# An antibody interface on NADH dehydrogenase subunit A2

## The starting design and how it sits

We start with an antibody Fv lying across the strands of its target, NADH dehydrogenase [ubiquinone] 1 alpha subcomplex subunit 2 from Protostomia. Every structure and ranking here comes from computation, and none from experiment.

The target sequence: MSVRLAGTALREIRIHVCQKSPASAGVRAFIENDYVGIKKANPQFPILIREASGIVPRVFARYEHGVERVATLEDLSRENVKSTITQLASQK

The starting design: VH: EVQLVQSGAEVKKPGASVKVSCKASGYTFTDYNIHWVRQAPGQGLEWIGYIDPEDDRKTYARKFQGRVTMTADTSTSTVYMELSSLRSEDTAVYYCARTDFEDNRTTGYWGQGTLVTVSS VL: DVQVTQSPSSLSASVGDRVTITCRSSQSSSDLQYDSFYSWYLHKPGKAPQLLIYEASKRESGVPDRFSGSGSGTDFTLTISSLQPEDFATYYCQQGQIVPATFGQGTKVEIK

Computed backbone of the complex, before any changes:
């Protein structure tokens, strides 16, 4: 159900999403169905959701020691959005 | 139109510090990151770091950690890069550059460059 | 930090030639594979760098269509289909997938 974020090298997640575009449909579905559960399971973990018209959906991960990674969420299904975030949480 | 205007050339002695300014206009200043890149004579481009003016978040290349400080002044839409303990190899043209999109790593808008010369 | 190596370091070419420059990253292919935040810049002495290609294959606005980018994973290519006089410059790839970002060492494209 929930993605484990606490106790990893990951320190922050930022998610970009467009309210209307087809490219963000999976991200919107993820936010609608999965985000609340993930936030409840990781209450101290910073997750920033930024909505902007026409924005390309992406996820940005900040880790310890100033490392940052980026991945596209464009046209991903809800499940692939969740798996992308899970993969980022397993990295350093 | 997006513009980044940098402060003028500087001549410094070894051991000193330099602070280069980058004034942004033509867009919402806090929506985009500013990166700093330099080129020493006869060398390639070298990434120094970036600052997010929205929350003052910043990341520096490991080579510069401990010697560089980036700051943003939202009231003047200006980013500063300060490099301390200067050495002759810090002689370079220093560029500020804005990302094409929020928080992406690709910089499409560049300042004119600032020559910093470190000589005894 | 991720190392990025360009090939060749320099080349000589004539107007009208097809030019290919490659960029290879030290980062393992076990990273995320949904996007490639590699970009290509053109740089001339006394001028600011100019973005040509972003996200491996997308052409920046105003960049002529003779410039194209391709690649994925750790291997990326910039192609100039028919070199023009204004294309003699130094070209840099940059990986932006992982911060700290890194530039390649540059490829100088010279006339003749």
């Amino acid at each position: 159900m929930s993605v484990r974020l606490a106790g990893t090298a990951l320190r922050e997640i930022r998610i970009h999403v467009c309210q209307k575009s087809p490219a963000s449909a999976g991200v919107r579905a993820f936010i609608e169905n999965d985000y609340v559960g993930i936030k409840k399971a990781n209450p101290q973990f910073p997750i920033l959701i930024r909505e902007a018209s026409g924005i390309v959906p992406r996820v940005f991960a900040r880790y310890e020691h100033g490392v940052e990674r980026v991945a596209t969420l464009e046209d991903l299904s809800r499940e692939n959005v969740k798996s992308t975030i899970t993969q980022l949480a397993s990295q350093k | 139109e997006v513009q980044l205007v940098q402060s003028g050339a500087e001549v410094k002695k070894p051991g000193a510090s330099v602070k280069v300014s980058c004034k942004a206009s033509g867009y919402t200043f806090t929506d985009y990151n500013i990166h700093w890149v330099r080129q020493a004579p006869g060398q390639g481009l070298e990434w120094i770091g970036y600052i997010d003016p929205e929350d003052d978040r910043k990341t520096y290349a490991r080579k510069f950690q401990g010697r560089v400080t980036m700051t943003a002044d939202t009231s003047t839409s200006t980013v500063y890069m300060e490099l301390s303990s200067l050495r002759s190899e810090d002689t370079a043209v220093y560029y500020c550059a804005r990302t094409d999109f929020e928080d992406n790593r690709t910089t499409g808008y560049w300042g004119q460059g600032t020559l910093v010369t470190v000589s005894s | 930090d991720v190392q990025v190596t360009q090939s060749p370091s320099s080349l000589s070419a004539s107007v009208g030639d097809r030019v290919t420059i490659t960029c290879r990253s030290s980062q393992s292919s076990s990273d995320l594979q949904y996007d490639s935040f590699y970009s290509w810049y053109l740089h001339k002495p006394g001028k600011a760098p100019q973005l040509l290609i972003y996200e491996a294959s997308k052409r920046e606005s105003g960049v002529p269509d003779r410039f194209s980018g391709s690649g994925s994973g750790t291997d990326f290519t910039l192609t100039i289909s028919s070199l023009q006089p204004e294309d003699f410059a130094t070209y840099y790839c940059q990986q932006g997938q992982i911060v700290p970002a890194t530039f390649g060492q540059g490829t100088k494209v010279e006339i003749k």

Binder residues carry H: or L: for the heavy or light chain, and unprefixed residues belong to the target. Numbering is sequential along each chain.

The target presents a face rich in arginine. Heavy-chain carboxylates meet Arg14 and Arg50, while light-chain carboxylates meet Arg58 and Arg69. The charges also run the other way, with H:Arg57 pairing with Glu12 and H:Arg105 with Glu68. CDR-L3 makes backbone hydrogen bonds to the strand carrying Glu68 and Val70.

## Around Glu68 and Val70

We begin with H:R105K in CDR-H3, which ranks worse than the start. The arginine lies against Phe60 and Val70 while pairing with Glu68; with lysine, the complex cannot be placed reliably. Since the charge is unchanged, the broad, flat guanidinium group may be what suits this spot.

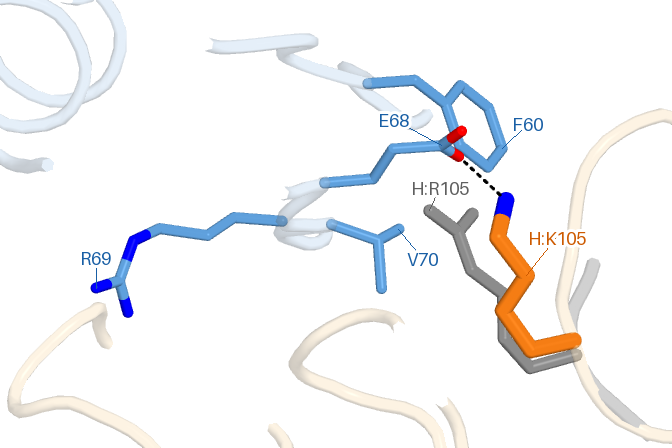
H:R105K beside Phe60, Glu68 and Val70, with the old side chain gray, the new one orange and target residues blue. Throughout, dashed lines are the polar contacts of just the one model drawn; some don't hold up in repeat predictions, and the text doesn't count them.

L:V99L, in CDR-L3, ranks better and becomes the running best. Both residues rest against Glu68 and hydrogen-bond to it backbone to backbone. Elsewhere, H:Arg57 is no longer near the charge of Arg62, H:Asp103 leaves Phe60, and H:Arg105 loses its salt bridge. Leucine may fill the space more fully, but the contacts do not settle the reason.

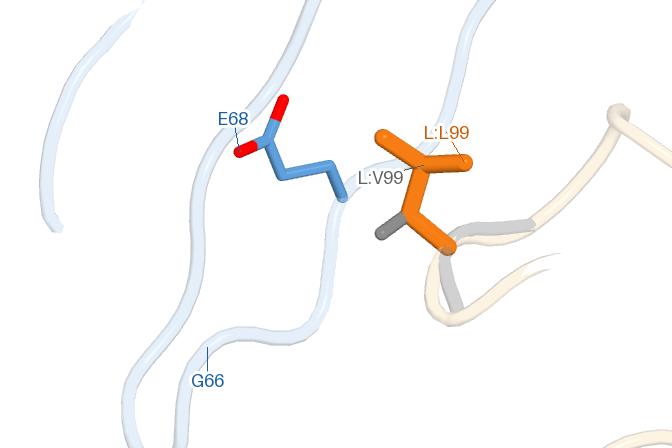
L:V99L with Gly66 and Glu68.

## Arg58, Arg69 and the helix

With L:F37W in CDR-L1, the design ranks worse, so phenylalanine stays. Either ring sits against Arg58 and Val70. The larger indole finds no new partner and perhaps fits less comfortably.

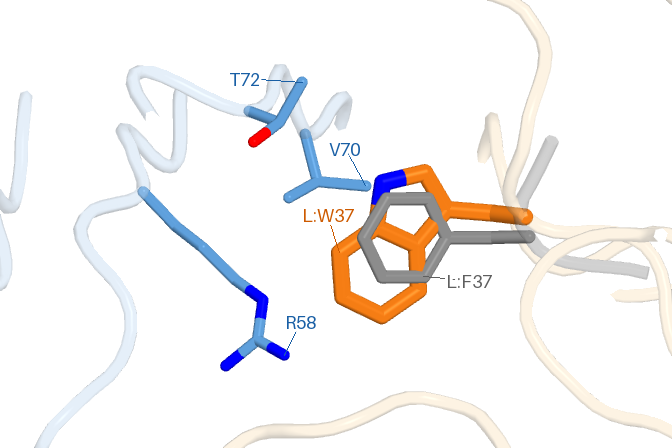
L:F37W among Arg58, Val70 and Thr72.

The CDR-H3 replacement H:F101D ranks better, and we carry it forward. Phenylalanine has no lasting contact with the target, whereas aspartate forms a salt bridge with Arg58. H:Glu102 also settles against Ile55, and H:Arg57 is again near the charge of Arg62. The likely benefit is that an idle hydrophobic group becomes a complementary charge.

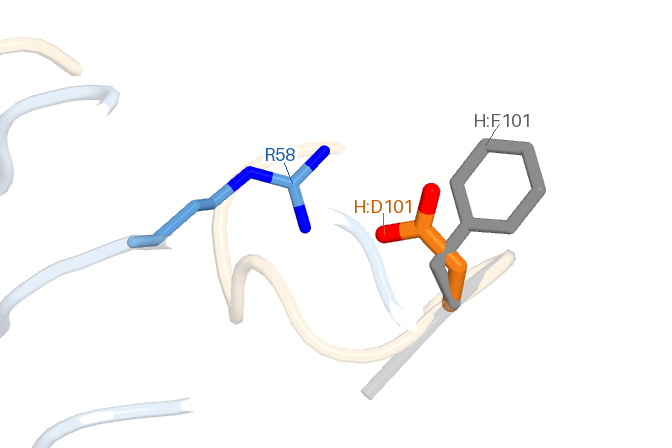
H:F101D and Arg58.

Made together in CDR-L1, L:S29D and L:D31F rank better and join the running best. Serine 29 of the light chain has no stable partner, but L:Asp29 pairs with Arg69. L:Asp31 by this stage only grazes Gln91, while L:Phe31 lies against Gln87, Leu88 and Gln91 at the end of a helix.

Around them, L:Leu32 reaches Ala71, H:Arg105 regains Glu68, and H:Asp103 takes over from H:Asp55 in pairing with Arg14. Both the new charge pair and the ring could help, and this variant cannot divide the credit.

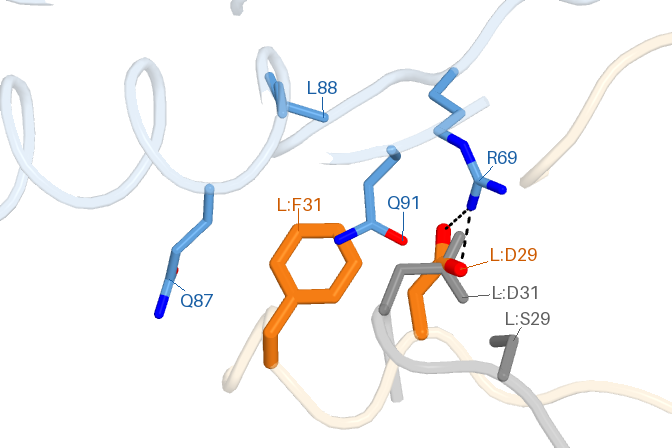
L:S29D and L:D31F with Arg69, Gln87, Leu88 and Gln91, the old binder laid onto the new pose.

## The heavy chain around Arg14

H:R57D, in CDR-H2, ranks far worse. Arginine pairs with Glu12 and lies against Arg14 and Arg62, despite sharing their charge. Aspartate yields no dependable pose. Those neighbours might seem to welcome an acid, but a short one probably loses the packing and faces repulsion from Glu12.

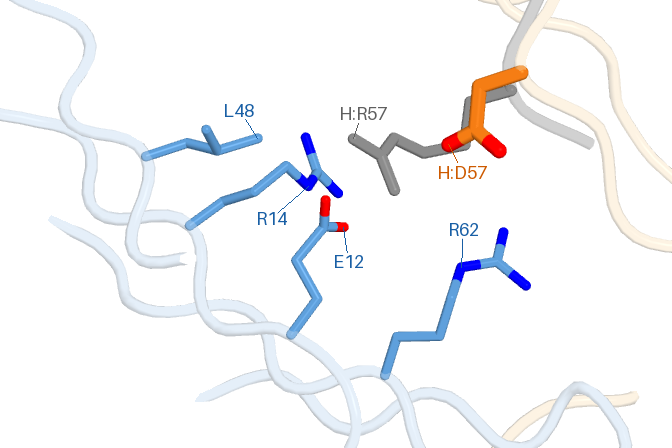
H:R57D near Glu12, Arg14 and Arg62, the variant laid onto the earlier pose.

The variant H:D103Y, in CDR-H3, also ranks far worse. Aspartate pairs with Arg14 and touches Phe60; tyrosine contacts Ile55 instead. H:Asp55 recovers its bridge to Arg14, but H:Arg57 stops resting on that residue. Beyond removing a charge, the bulky ring may disturb the surrounding fit.

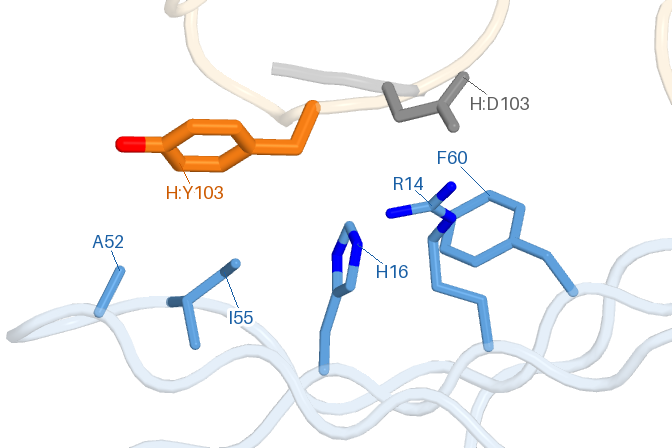
H:D103Y with Arg14, Ile55 and Phe60.

Combining H:R57H with L:D29F gives a far worse ranking. The original residues bridge to Glu12 and Arg69, respectively, and the variant has no trustworthy placement. Neither ring is likely to preserve those charge pairs, though we cannot apportion the damage.

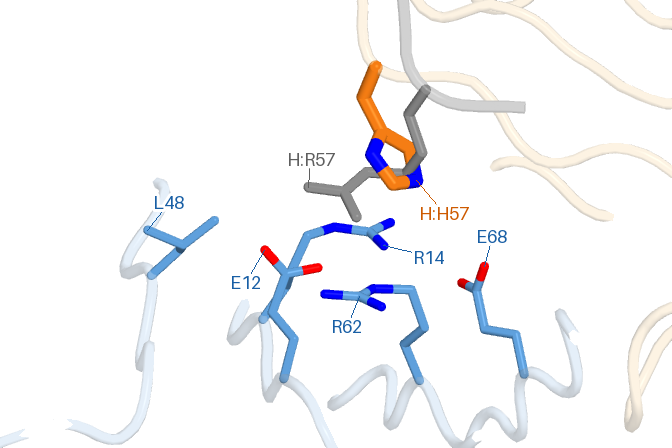
H:R57H amid Glu12, Arg14 and Arg62.

## The strand from Glu68 to Val70

H:Y50L in CDR-H2 leaves the ranking about the same, and the running best keeps tyrosine. That tyrosine touches and hydrogen-bonds to Glu68, while leucine makes no persistent contact. H:Thr59 also loses its bond to Glu68, and H:Asp103 comes near that like charge. A new hydrogen bond from H:Arg62 to the backbone of His65 may compensate.

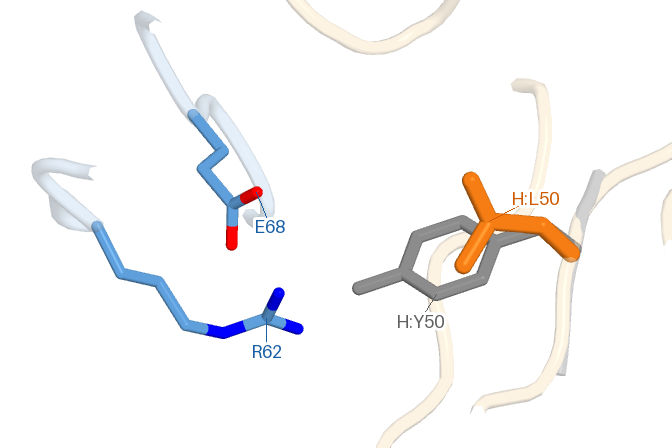
H:Y50L beside the target's Arg62 and Glu68.

When we make H:R105Y, the design ranks far worse. Tyrosine keeps the contact with Val70, but offers Glu68 a neutral hydrogen bond in place of a salt bridge. Taken with the lysine result, this suggests that the position favors both the charge and the shape of arginine.

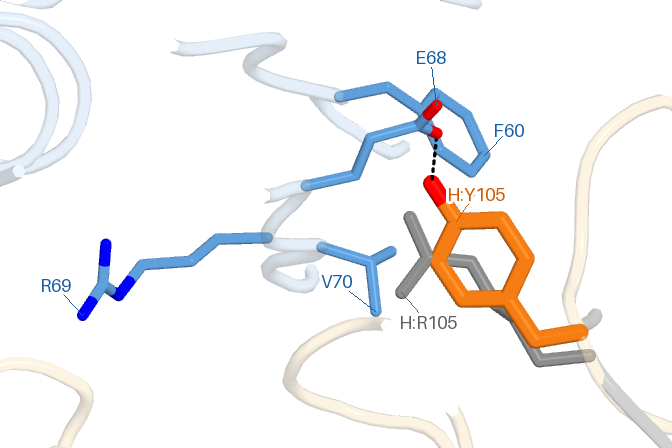
H:R105Y with Phe60, Glu68 and Val70.

In CDR-L3, L:I98F ranks worse. Both side chains lie against Arg69, while H:Thr59 trades its hydrogen bond to Glu68 for one to the backbone of Gly66. The ring may shift the interface without adding anything useful.

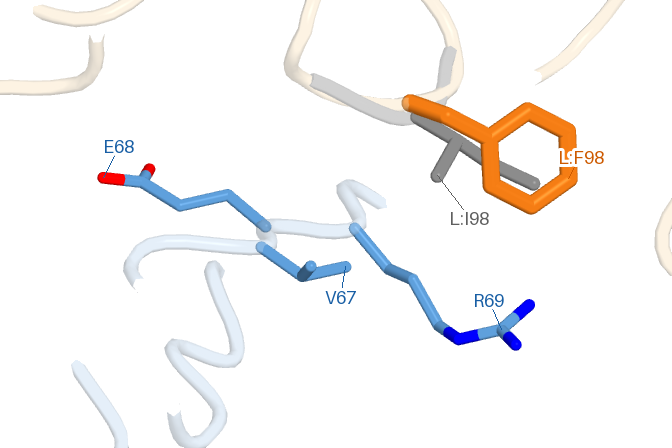
L:I98F alongside Val67, Glu68 and Arg69.

## CDR-L1 and CDR-H2

L:F31N ranks worse than the running best. Phenylalanine covers Gln87, Leu88 and Gln91, whereas the smaller, polar asparagine holds no stable contact. Because L:Asp29 is unchanged, this comparison suggests that the ring makes a contribution of its own.

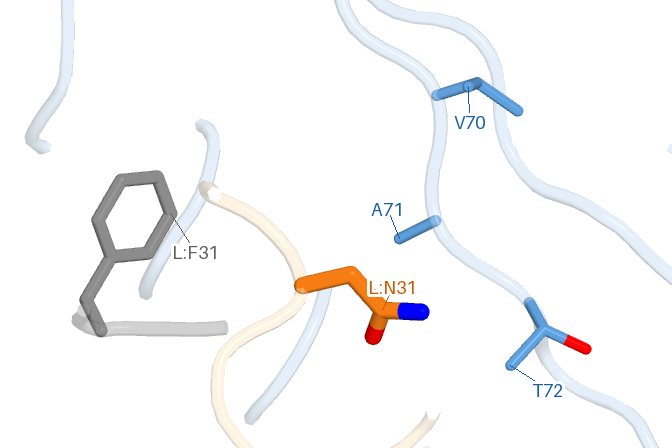
L:F31N with Val70, Ala71 and Thr72, the old binder laid onto the new pose.

For H:R57T, the ranking is far worse. Threonine touches and hydrogen-bonds to Arg14, which also regains H:Asp55 as a partner. However, the arginine's contacts with Glu12 and Arg62 are gone. Relieving the crowd of positive charges apparently cannot make up for that lost reach.

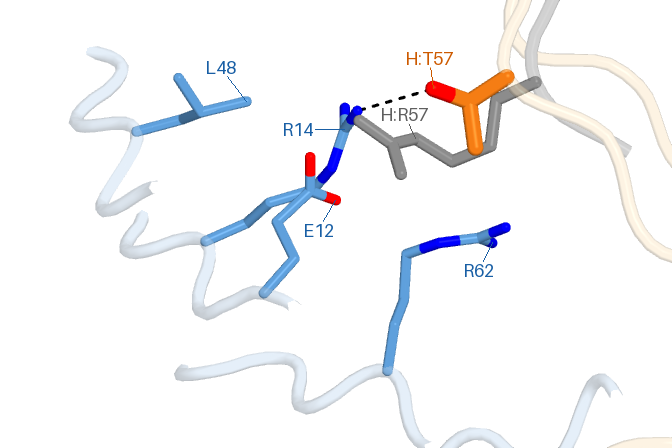
H:R57T near Glu12, Arg14 and Arg62.

The pair H:R57D and L:F31Q ranks far worse too. It removes both the arginine facing Glu12 and the ring on the helix, and no convincing pose emerges. H:R57D does similar harm alone, so we learn little about the glutamine.

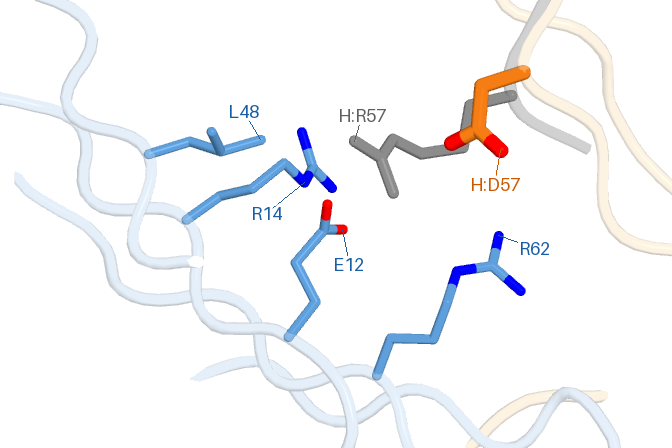
H:R57D with Glu12, Arg14 and Arg62, the variant overlaid on the earlier pose.

## Across the sheet

H:N104F, in CDR-H3, ranks worse. Asparagine only brushes Arg58, and phenylalanine does no more. The contacts leave this drop unexplained.

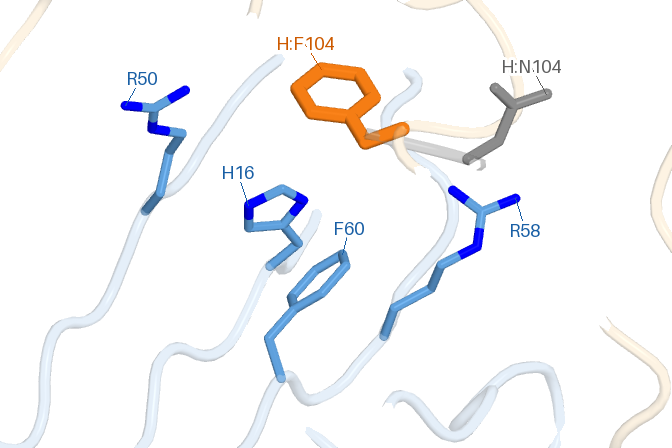
H:N104F among His16, Arg50, Arg58 and Phe60.

Putting H:R57D together with L:Q97D produces a far worse ranking. In the running best, H:Arg57 pairs with Glu12 and L:Gln97 hydrogen-bonds to the backbone of Val70. The variant's placement is too uncertain to read. Again the heavy-chain replacement could account for the result, leaving the light-chain effect unknown.

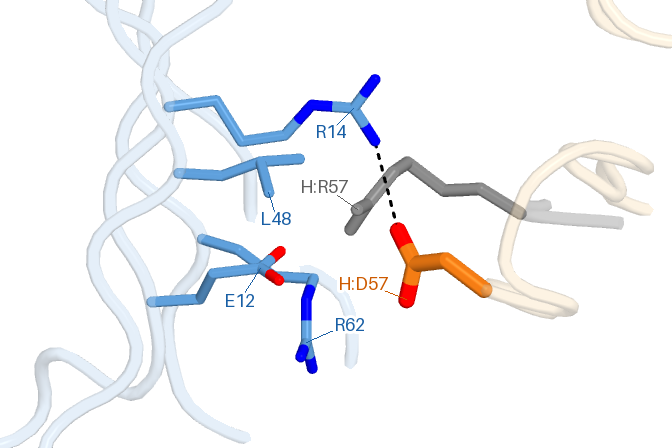
H:R57D beside Glu12, Arg14, Leu48 and Arg62.

With H:E102M and H:D103G, the ranking is essentially unchanged, and neither is carried forward. Methionine exchanges a salt bridge to Arg50 for packing against Ala52 and Ile55. Glycine gives up the bridge to Arg14 and only skims His16, Arg58 and Phe60. Meanwhile, H:Asn104 settles on Phe60 and L:Asp29 on Arg69, while Glu68 loses its packing with H:Tyr50 and its bond to H:Thr59.

New packing may offset the lost charge pairs. That would fit the idea that tyrosine in place of H:Asp103 suffers partly from its bulk, although glycine is never tested alone.

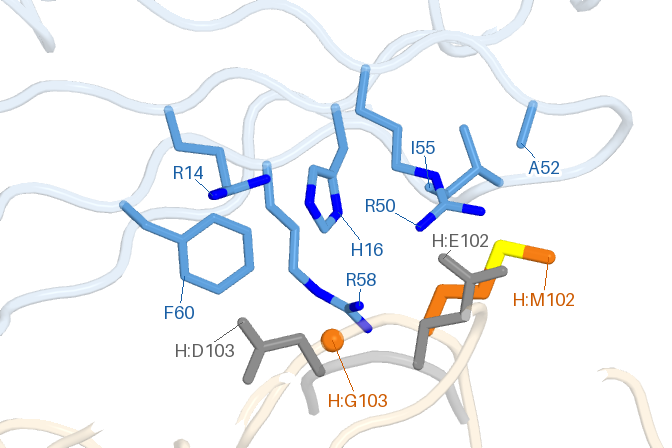
H:E102M and H:D103G with Arg14, Arg50, Ala52, Ile55 and Phe60.

## The whole interface

The overall best design carries L:V99L, H:F101D, L:S29D and L:D31F. It ranks far better than the start, and its interface is predicted with confidence.

Its sequence: VH: EVQLVQSGAEVKKPGASVKVSCKASGYTFTDYNIHWVRQAPGQGLEWIGYIDPEDDRKTYARKFQGRVTMTADTSTSTVYMELSSLRSEDTAVYYCARTDDEDNRTTGYWGQGTLVTVSS VL: DVQVTQSPSSLSASVGDRVTITCRSSQSDSFLQYDSFYSWYLHKPGKAPQLLIYEASKRESGVPDRFSGSGSGTDFTLTISSLQPEDFATYYCQQGQILPATFGQGTKVEIK

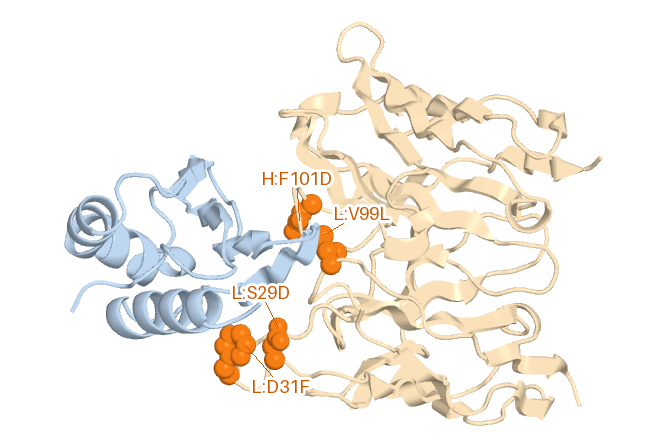
The final complex, with the target pale blue, the binder pale orange and side chains that differ from the start as orange spheres.

So what does this target want? The predictions favor keeping H:Arg57, which reaches Glu12 while lying against Arg14 and Arg62, and H:Arg105, which spans Glu68 and Val70. Every replacement tried at either position ranks worse, usually far worse.

They also favor acids facing the target's arginines, with H:Asp101 at Arg58 and, as part of a paired change, L:Asp29 at Arg69. The light chain does best with an aromatic L:Phe31 on the helix and an aliphatic L:Leu99 where its backbone meets Glu68. There is more latitude at H:Tyr50, and at H:Glu102 and H:Asp103 when they change together.

The predictions argue against larger aromatic side chains in place of L:Phe37, L:Ile98, H:Asp103 or H:Asn104. They also argue against choosing an acid simply because the surface looks positive, since the preferred charge depends on the particular residue that each side chain can reach.